Side-chain choices in a minibinder against a Halobacteriales universal stress protein

A binder at this site on the universal stress protein from Halobacteriales faced a mixed chemical problem. An exposed strand offered backbone hydrogen bonds, while the surface beside it interleaved nonpolar side chains with charged ones, which are costly to bury without a partner. All structures and binding effects here were computed rather than measured, and may be mistaken.

Target sequence: MSTHVLVPMDYSEGSRHALERALTDLPDAEVTVLHVVDFRSSDLGPGGFGTANAWEDWYEAAEAHAEKLLDEAHDIAAEHDRDVATATVVGEDTRSILDYIDEHDVDHVYIGSHGRSGIERVLLGSVAETIVRRAPVPVTVVR

Starting binder, 87 residues: SRDLRDLFRSVRREARDLPDDERRRYRRVFGRDGGRDFSFTGTFWPPPDEDPPEPYLKARIRFRNERGNRVTMDFELRGGRARLRVR

This is the structural model for those sequences.
Amino acid sequence: MSTHVLVPMDYSEGSRHALERALTDLPDAEVTVLHVVDFRSSDLGPGGFGTANAWEDWYEAAEAHAEKLLDEAHDIAAEHDRDVATATVVGEDTRSILDYIDEHDVDHVYIGSHGRSGIERVLLGSVAETIVRRAPVPVTVVR
Amino acid sequence: SRDLRDLFRSVRREARDLPDDERRRYRRVFGRDGGRDFSFTGTFWPPPDEDPPEPYLKARIRFRNERGNRVTMDFELRGGRARLRVR
Repeated sequence: MSTHVLVPMDYSEGSRHALERALTDLPDAEVTVLHVVDFRSSDLGPGGFGTANAWEDWYEAAEAHAEKLLDEAHDIAAEHDRDVATATVVGEDTRSILDYIDEHDVDHVYIGSHGRSGIERVLLGSVAETIVRRAPVPVTVVR
Repeated sequence: SRDLRDLFRSVRREARDLPDDERRRYRRVFGRDGGRDFSFTGTFWPPPDEDPPEPYLKARIRFRNERGNRVTMDFELRGGRARLRVR
């Protein structure tokens, strides 16, 4: 039986490093890269647009960004002679990650210590801290 | 569950009694500016299925020291008691 590892991924350097570390640390694991589209926290949300089609424009942009990000995940895996599974979900970051763990029998999470948000003066950013605190499986935080 | 920041504050208080070299390593990882200029990986385990004494934290932190050698810190907090192993 192989270990199922989840790597939440966004455009941060930390999430890319987390993927690389998971592939290196766990050469026999089945790795899934998960991207969560959270329109409530995005500058791409419809609240910033003034057109009747703002939601459609936002969704199309978010979908394109997700595809590009997951292509980058496949490229990183290929550099390590590996394949990864990818998934995209819409929802709140931490809730979606925790639900994914339960629903897909994830055994271990690799996550960046901080996202793309501002200055981080603590050990863990808010997403990583919540996942460490609430996940029912081991969590490896990468910096 | 408890706020992880409160757990780390408790660890900081307990770290005052560590030997100087271990205390310097602890401050590098867990200090106010720890992790900002410092590469590390940290594995955190959930509590066991039974009711562990709270607060609870079990972690392994790995980093390279100034000579480039790998350092592993195993930390456990159970019911207000902290233990730290450095190797």

At the start, the binder's first strand paired with the target's strand, with binder F40, G42 and F44 making backbone hydrogen bonds to target R143, V141 and V139, respectively. The binder's first two helices added contacts around target L123, E129 and V132. Each variant was built on, and compared with, the best design so far, called the reference.

Variant 1 changed R to N at position 2, in the first helix, and G to A at position 42, in the first strand. R2 had grazed target R133, and G42 had bonded to target V141 through the backbone. The pair was predicted to improve binding and became the reference. N2 remained peripheral, while A42 kept the backbone bond and packed against target I119. The binder shifted, bringing its F8 against target I119 and E120 and its R12 into a salt bridge with E120, but giving up some packing on target L123 and V132. The added methyl may have filled a small gap, although neither mutation was tested alone.

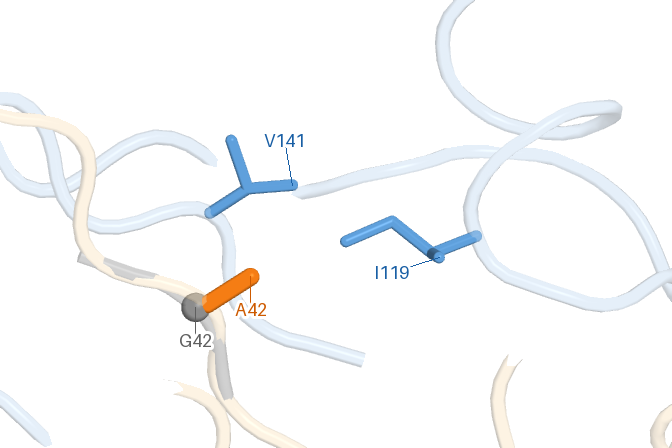
G to A at position 42 beside target I119 and V141, with the old residue in gray, the new side chain in orange and target residues in blue. Here and below, any dashes link polar atoms that lie close in one sampled model; the text goes by what most predictions agree on, which may be fewer bonds.

Variant 2 changed T to N at both positions 41 and 43 of the first strand. T41 had rested against target R21 and T140, and T43 had hydrogen-bonded to T140. It ranked far lower, and the model could not place it reliably. Branched threonine favors strand geometry more than asparagine does, so the pair probably cost both shape and packing.

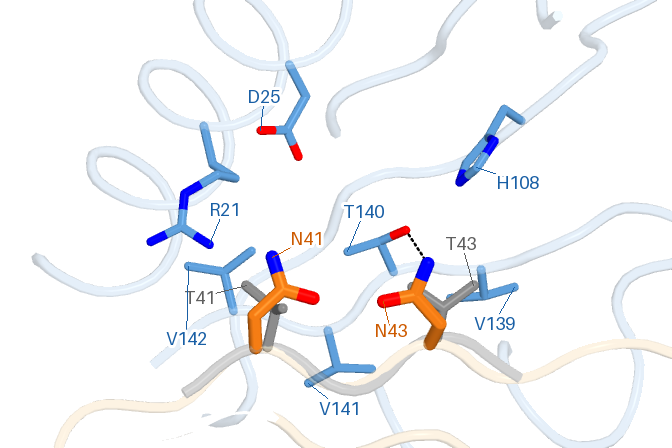
T to N at positions 41 and 43, with target residues including R21, T140 and V142.

Variant 3 combined T to M at position 41 with A to T at position 42. The threonine had touched target R21 and T140, and the alanine target I119 and V141. Predicted affinity fell sharply, with no dependable bound arrangement. Methionine may have been too flexible, or threonine too bulky for the alanine's space, but their effects could not be separated.

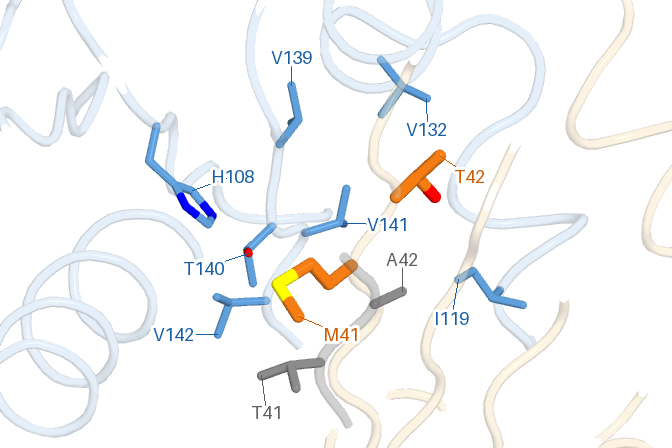
T to M at position 41 and A to T at position 42, overlaid on the reference pose near target I119, T140 and V141.

Variant 4 changed F to T at position 40, where the strand residue had packed against target I119 and R143 and bonded to the R143 backbone. It was much less likely to bind, by the model, and its placement was uncertain. A short, polar side chain presumably could not cover the isoleucine and the arginine's hydrocarbon stem as a ring did.

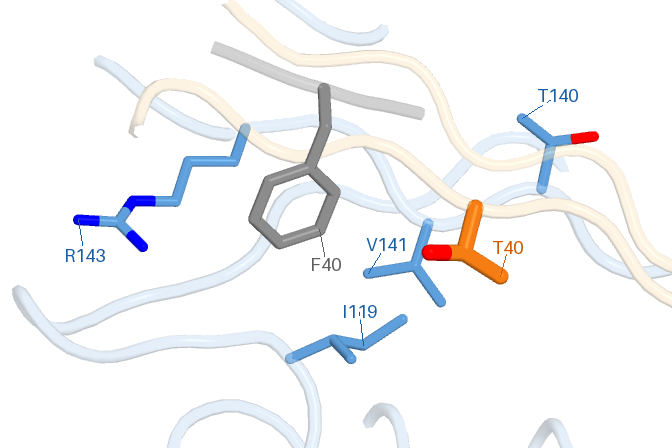
F to T at position 40, overlaid on the reference pose near target I119, V141 and R143.

Variant 5 changed F to Y at position 30, a second-helix residue that had leaned on target I119. This was predicted to impair binding severely, and no trustworthy pose emerged. The only addition was a hydroxyl, which may have lacked room or a polar partner, either at the interface or within the binder.

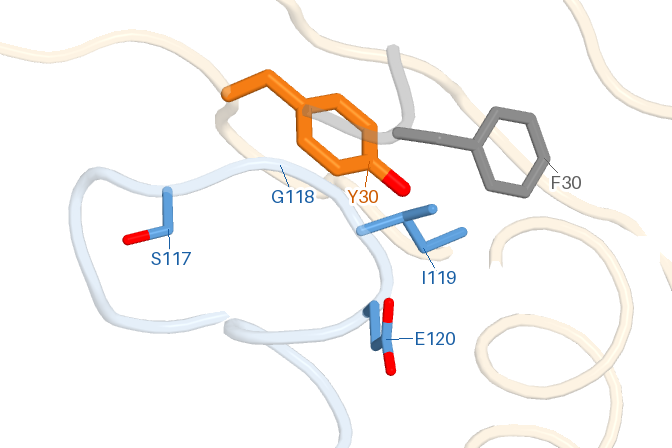
F to Y at position 30, overlaid on the reference pose beside target S117 through E120.

Variant 6 changed R to I at position 32, in a binder loop. R32 had made a backbone hydrogen bond with target S117 while lying near the similarly charged target R121. The variant ranked much lower and had no reliable pose. Any relief of charge repulsion was apparently outweighed, perhaps because a branched, nonpolar residue suited this loop poorly.

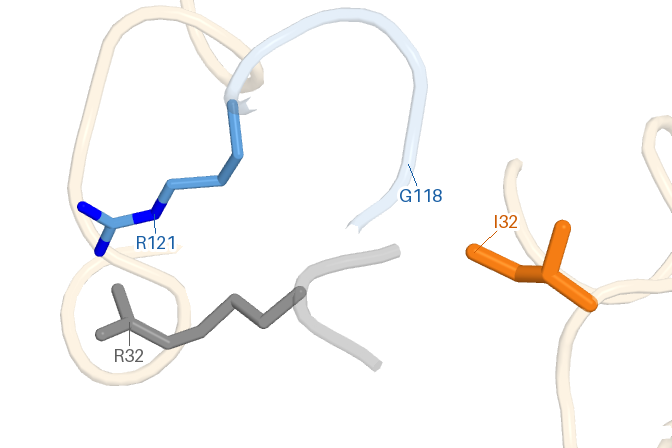
R to I at position 32, overlaid on the reference pose near target G118 and R121.

Variant 7 changed F to Y at position 40, altering the ring that had covered target I119 and R143. It was predicted to bind far worse. Y40 kept the backbone bond to R143, packed against target L123, V141 and R143, and hydrogen-bonded to the L123 backbone. However, the binder moved, its F8 left target I119 and E120, and its R12 lost the salt bridge. Satisfying the hydroxyl seemed to come at the expense of the first helix's contacts.

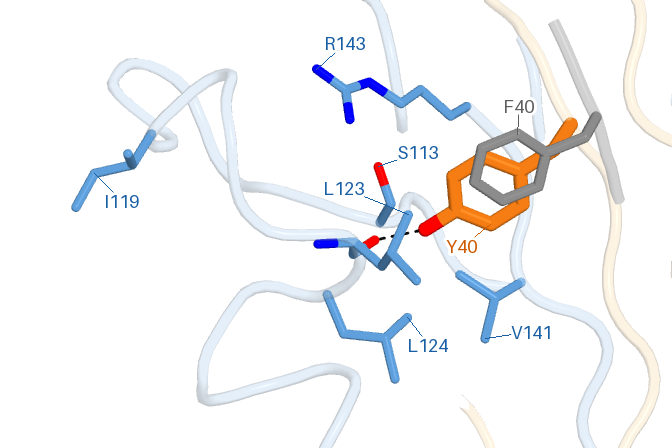
F to Y at position 40, with target I119, L123, V141 and R143.

Variant 8 paired R to Q at position 36, in a loop, with W to F at position 45, in the first strand. R36 had sat near the positive charge of target R116, and W45 had lain against target P138. The ranking was about unchanged, so the reference stayed. Q36 packed against target E120 and hydrogen-bonded to its backbone, and F45 still covered P138. The pose shifted, removing the contacts of binder F8 and R12 with the target's I119 and E120 loop, so gains and losses may have cancelled.

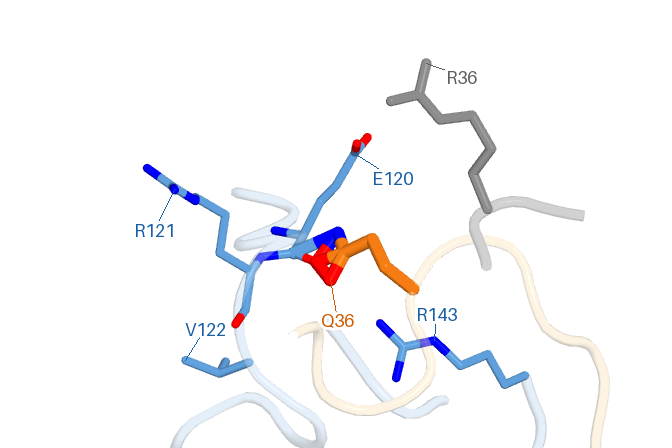
R to Q at position 36 near target E120, R121 and V122, with the reference binder overlaid on the new pose.

Variant 9 changed W to V at position 45, the binder's contact with target P138. Predicted affinity fell steeply, and the model found no convincing placement. Proline packs well against a flat aromatic face, which tryptophan and phenylalanine could supply and valine could not, a likely reason for the drop.

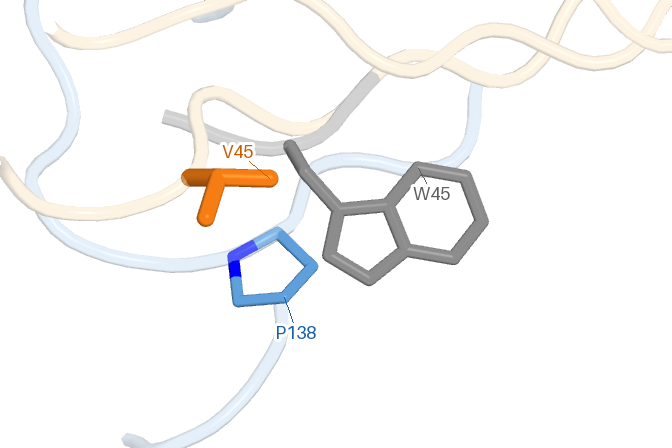
W to V at position 45, overlaid on the reference pose beside target P138.

Variant 10 changed F to I at position 40 and A to S at position 42. Both old residues had touched target I119 and paired with the target strand, and F40 had also covered target R143. The variant ranked far lower, with its pose unresolved. Losing the ring or putting a hydroxyl beside I119 could each have contributed.

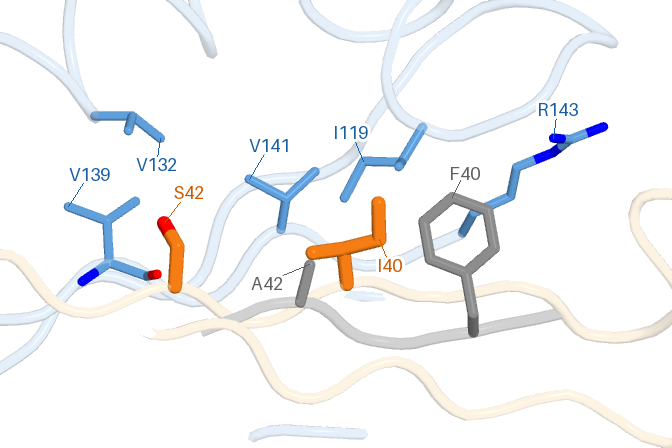
F to I at position 40 and A to S at position 42, overlaid on the reference pose near target I119, V141 and R143.

Variant 11 combined R to K at position 5, in the first helix, with F to W at position 40. R5 had lain against target L124, and F40 against target I119 and R143. Together the mutations were predicted to impair binding greatly. K5 made no consistent contact, while W40 kept the backbone bond and packed against target S113, V141 and R143. In the shifted pose, binder L4 and F8 lost packing, and binder R62 approached the like-charged target R21. The larger ring may have displaced the helix, though the lysine could have shared the blame.

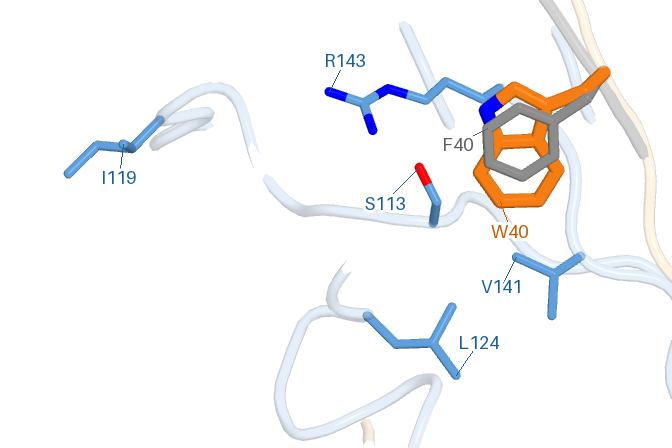
F to W at position 40, with target S113, I119, V141 and R143.

Variant 12 changed G to Y at position 31, where the binder loop had bonded backbone to backbone with target G118. By the model, it was far less likely to bind, and no clear pose formed. Glycine permits tight turns and close backbone approaches, either of which a large ring could have prevented.

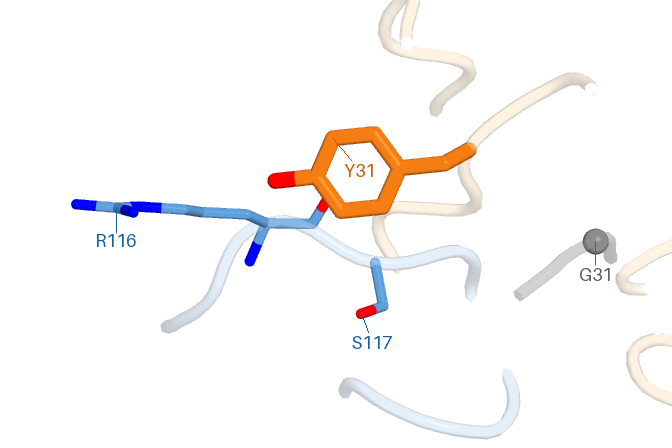
G to Y at position 31, overlaid on the reference pose near target R116 and S117.

Variant 13 changed R to D at position 32 and F to Y at position 40. R32 had bonded to target S117 and sat near target R121, while F40 had covered target I119 and R143. It was predicted to bind much worse. D32 found no lasting partner, despite carrying the charge opposite to R121. Y40 again bonded to the target L123 backbone, and the binder shifted, its L7 reaching L123 while its L4 and F8 lost packing. Tyrosine alone had already caused a large predicted loss, and aspartate did not rescue it.

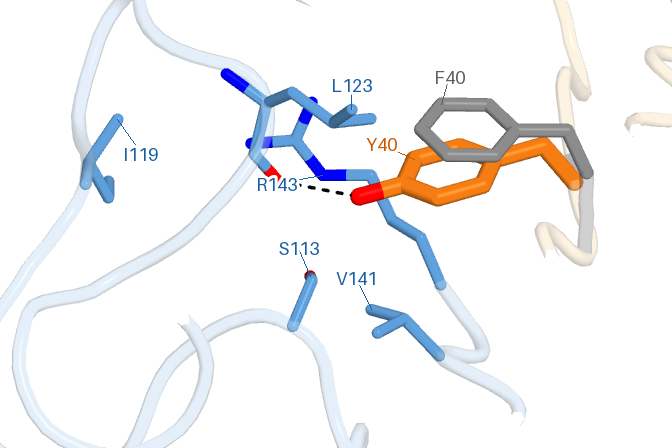
F to Y at position 40 in variant 13, with target I119, L123, V141 and R143.

Variant 14 changed D to I at position 3, in the first helix, where aspartate had put a negative charge near target E129. Predicted affinity rose greatly, and this became the reference. I3 packed against target E129, V132 and R133 and made a backbone hydrogen bond with E129. Binder L4 lost its contact with E129, F8 its contact with target E120, and V29 its backbone bond to target I119. Replacing repulsion with nonpolar packing along the target helix probably more than repaid those losses.

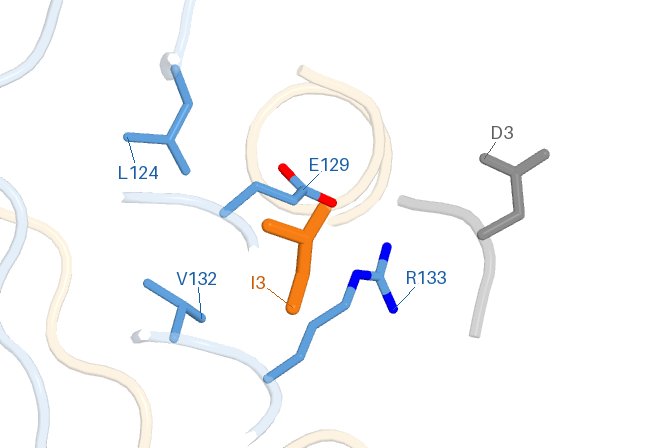
D to I at position 3 near target E129, V132 and R133, with the previous binder overlaid on the new pose.

Variant 15 changed R to N at position 9, in the first helix, and G to T at position 35, in a loop. R9 had lacked a persistent target contact, and G35 had only brushed target I119. It ranked about level with the reference and was not carried forward. N9 remained uninvolved and T35 just reached target R121, suggesting that neither position contributed much.

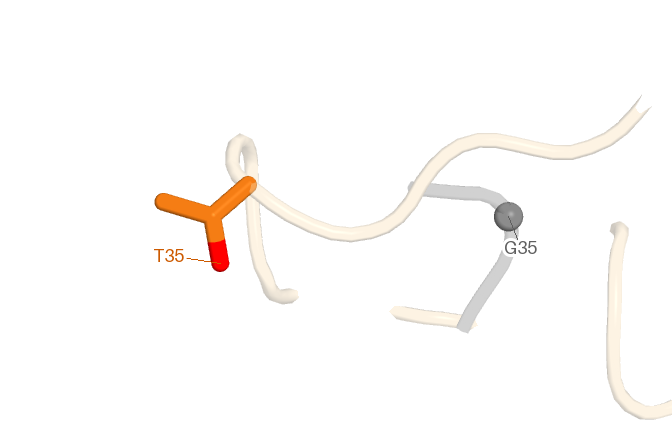
G to T at position 35, with the reference binder overlaid on the new pose and no target residue near enough to draw.

Variant 16 changed W to Y at position 45, exchanging the ring that had rested on target P138. This was predicted to impair binding substantially. Y45 still packed against P138, so the contacts did not explain the result. Since phenylalanine had been tolerated, the hydroxyl was a possible cause, but that comparison involved an earlier reference and a second mutation.

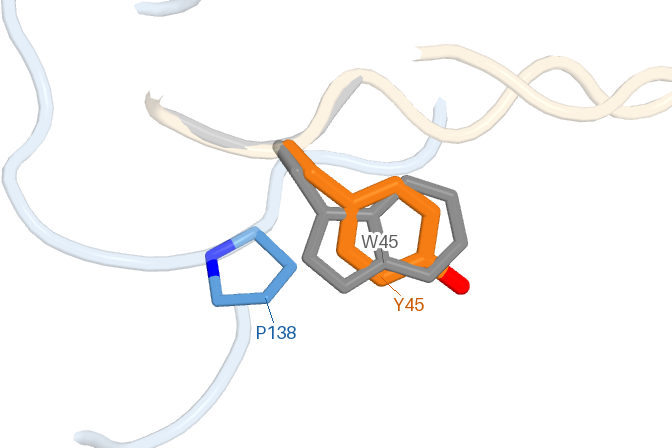
W to Y at position 45 beside target P138.

Variant 17 combined F to V at position 44 with R to P at position 62, in the second strand. F44 had packed against target V132 and V141 and bonded to the target V139 backbone, whereas R62 had only skimmed target R21. The variant ranked far lower and could not be placed with confidence. Valine may have left a gap between the target's helix and strand, and proline, lacking an amide hydrogen, may have disrupted the binder's own sheet.

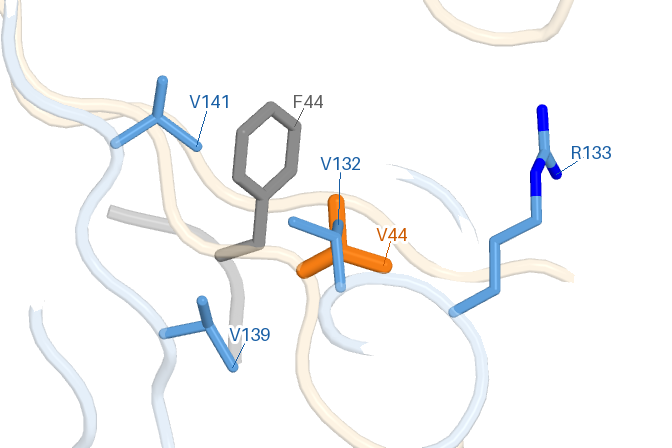
F to V at position 44, overlaid on the reference pose near target V132, V139 and V141.

The best design overall was variant 14, carrying R to N at position 2, D to I at position 3 and G to A at position 42. It ranked far higher than the start, and its interface was predicted with confidence.

Its sequence: SNILRDLFRSVRREARDLPDDERRRYRRVFGRDGGRDFSFTATFWPPPDEDPPEPYLKARIRFRNERGNRVTMDFELRGGRARLRVR

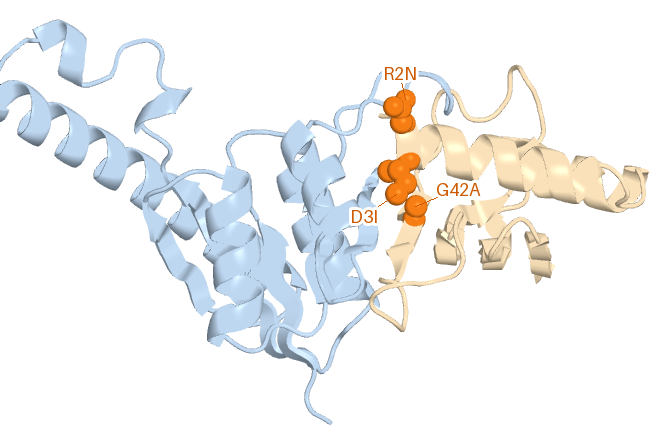
The whole final complex, with the target in pale blue, the binder in pale orange and side chains differing from the start as orange spheres.

The predictions favored a binder strand paired with target R143, V141 and V139 through binder positions 40, 42 and 44. Position 40 did best with phenylalanine against target R143, ahead of every variant carrying a smaller, larger or hydroxylated residue there. The preferred strand also had a small alanine at 42, threonines at 41 and 43 over target T140, and phenylalanine at 44 against target V132 and V141, although the evidence for these came from paired mutations. Binder W45 and P46 covered target P138, with phenylalanine a plausible alternative at 45.

Beyond the strand, the predictions favored a nonpolar side chain at binder position 3, against the target helix, with binder L4 and F8 covering target V122 and I119 and with F30, G31 and R32 retained. They argued against an acid at position 3 beside target E129, valine at 45, tyrosine at 30, 31, 40 or 45, and new contacts at position 40 gained at the cost of the first helix's packing.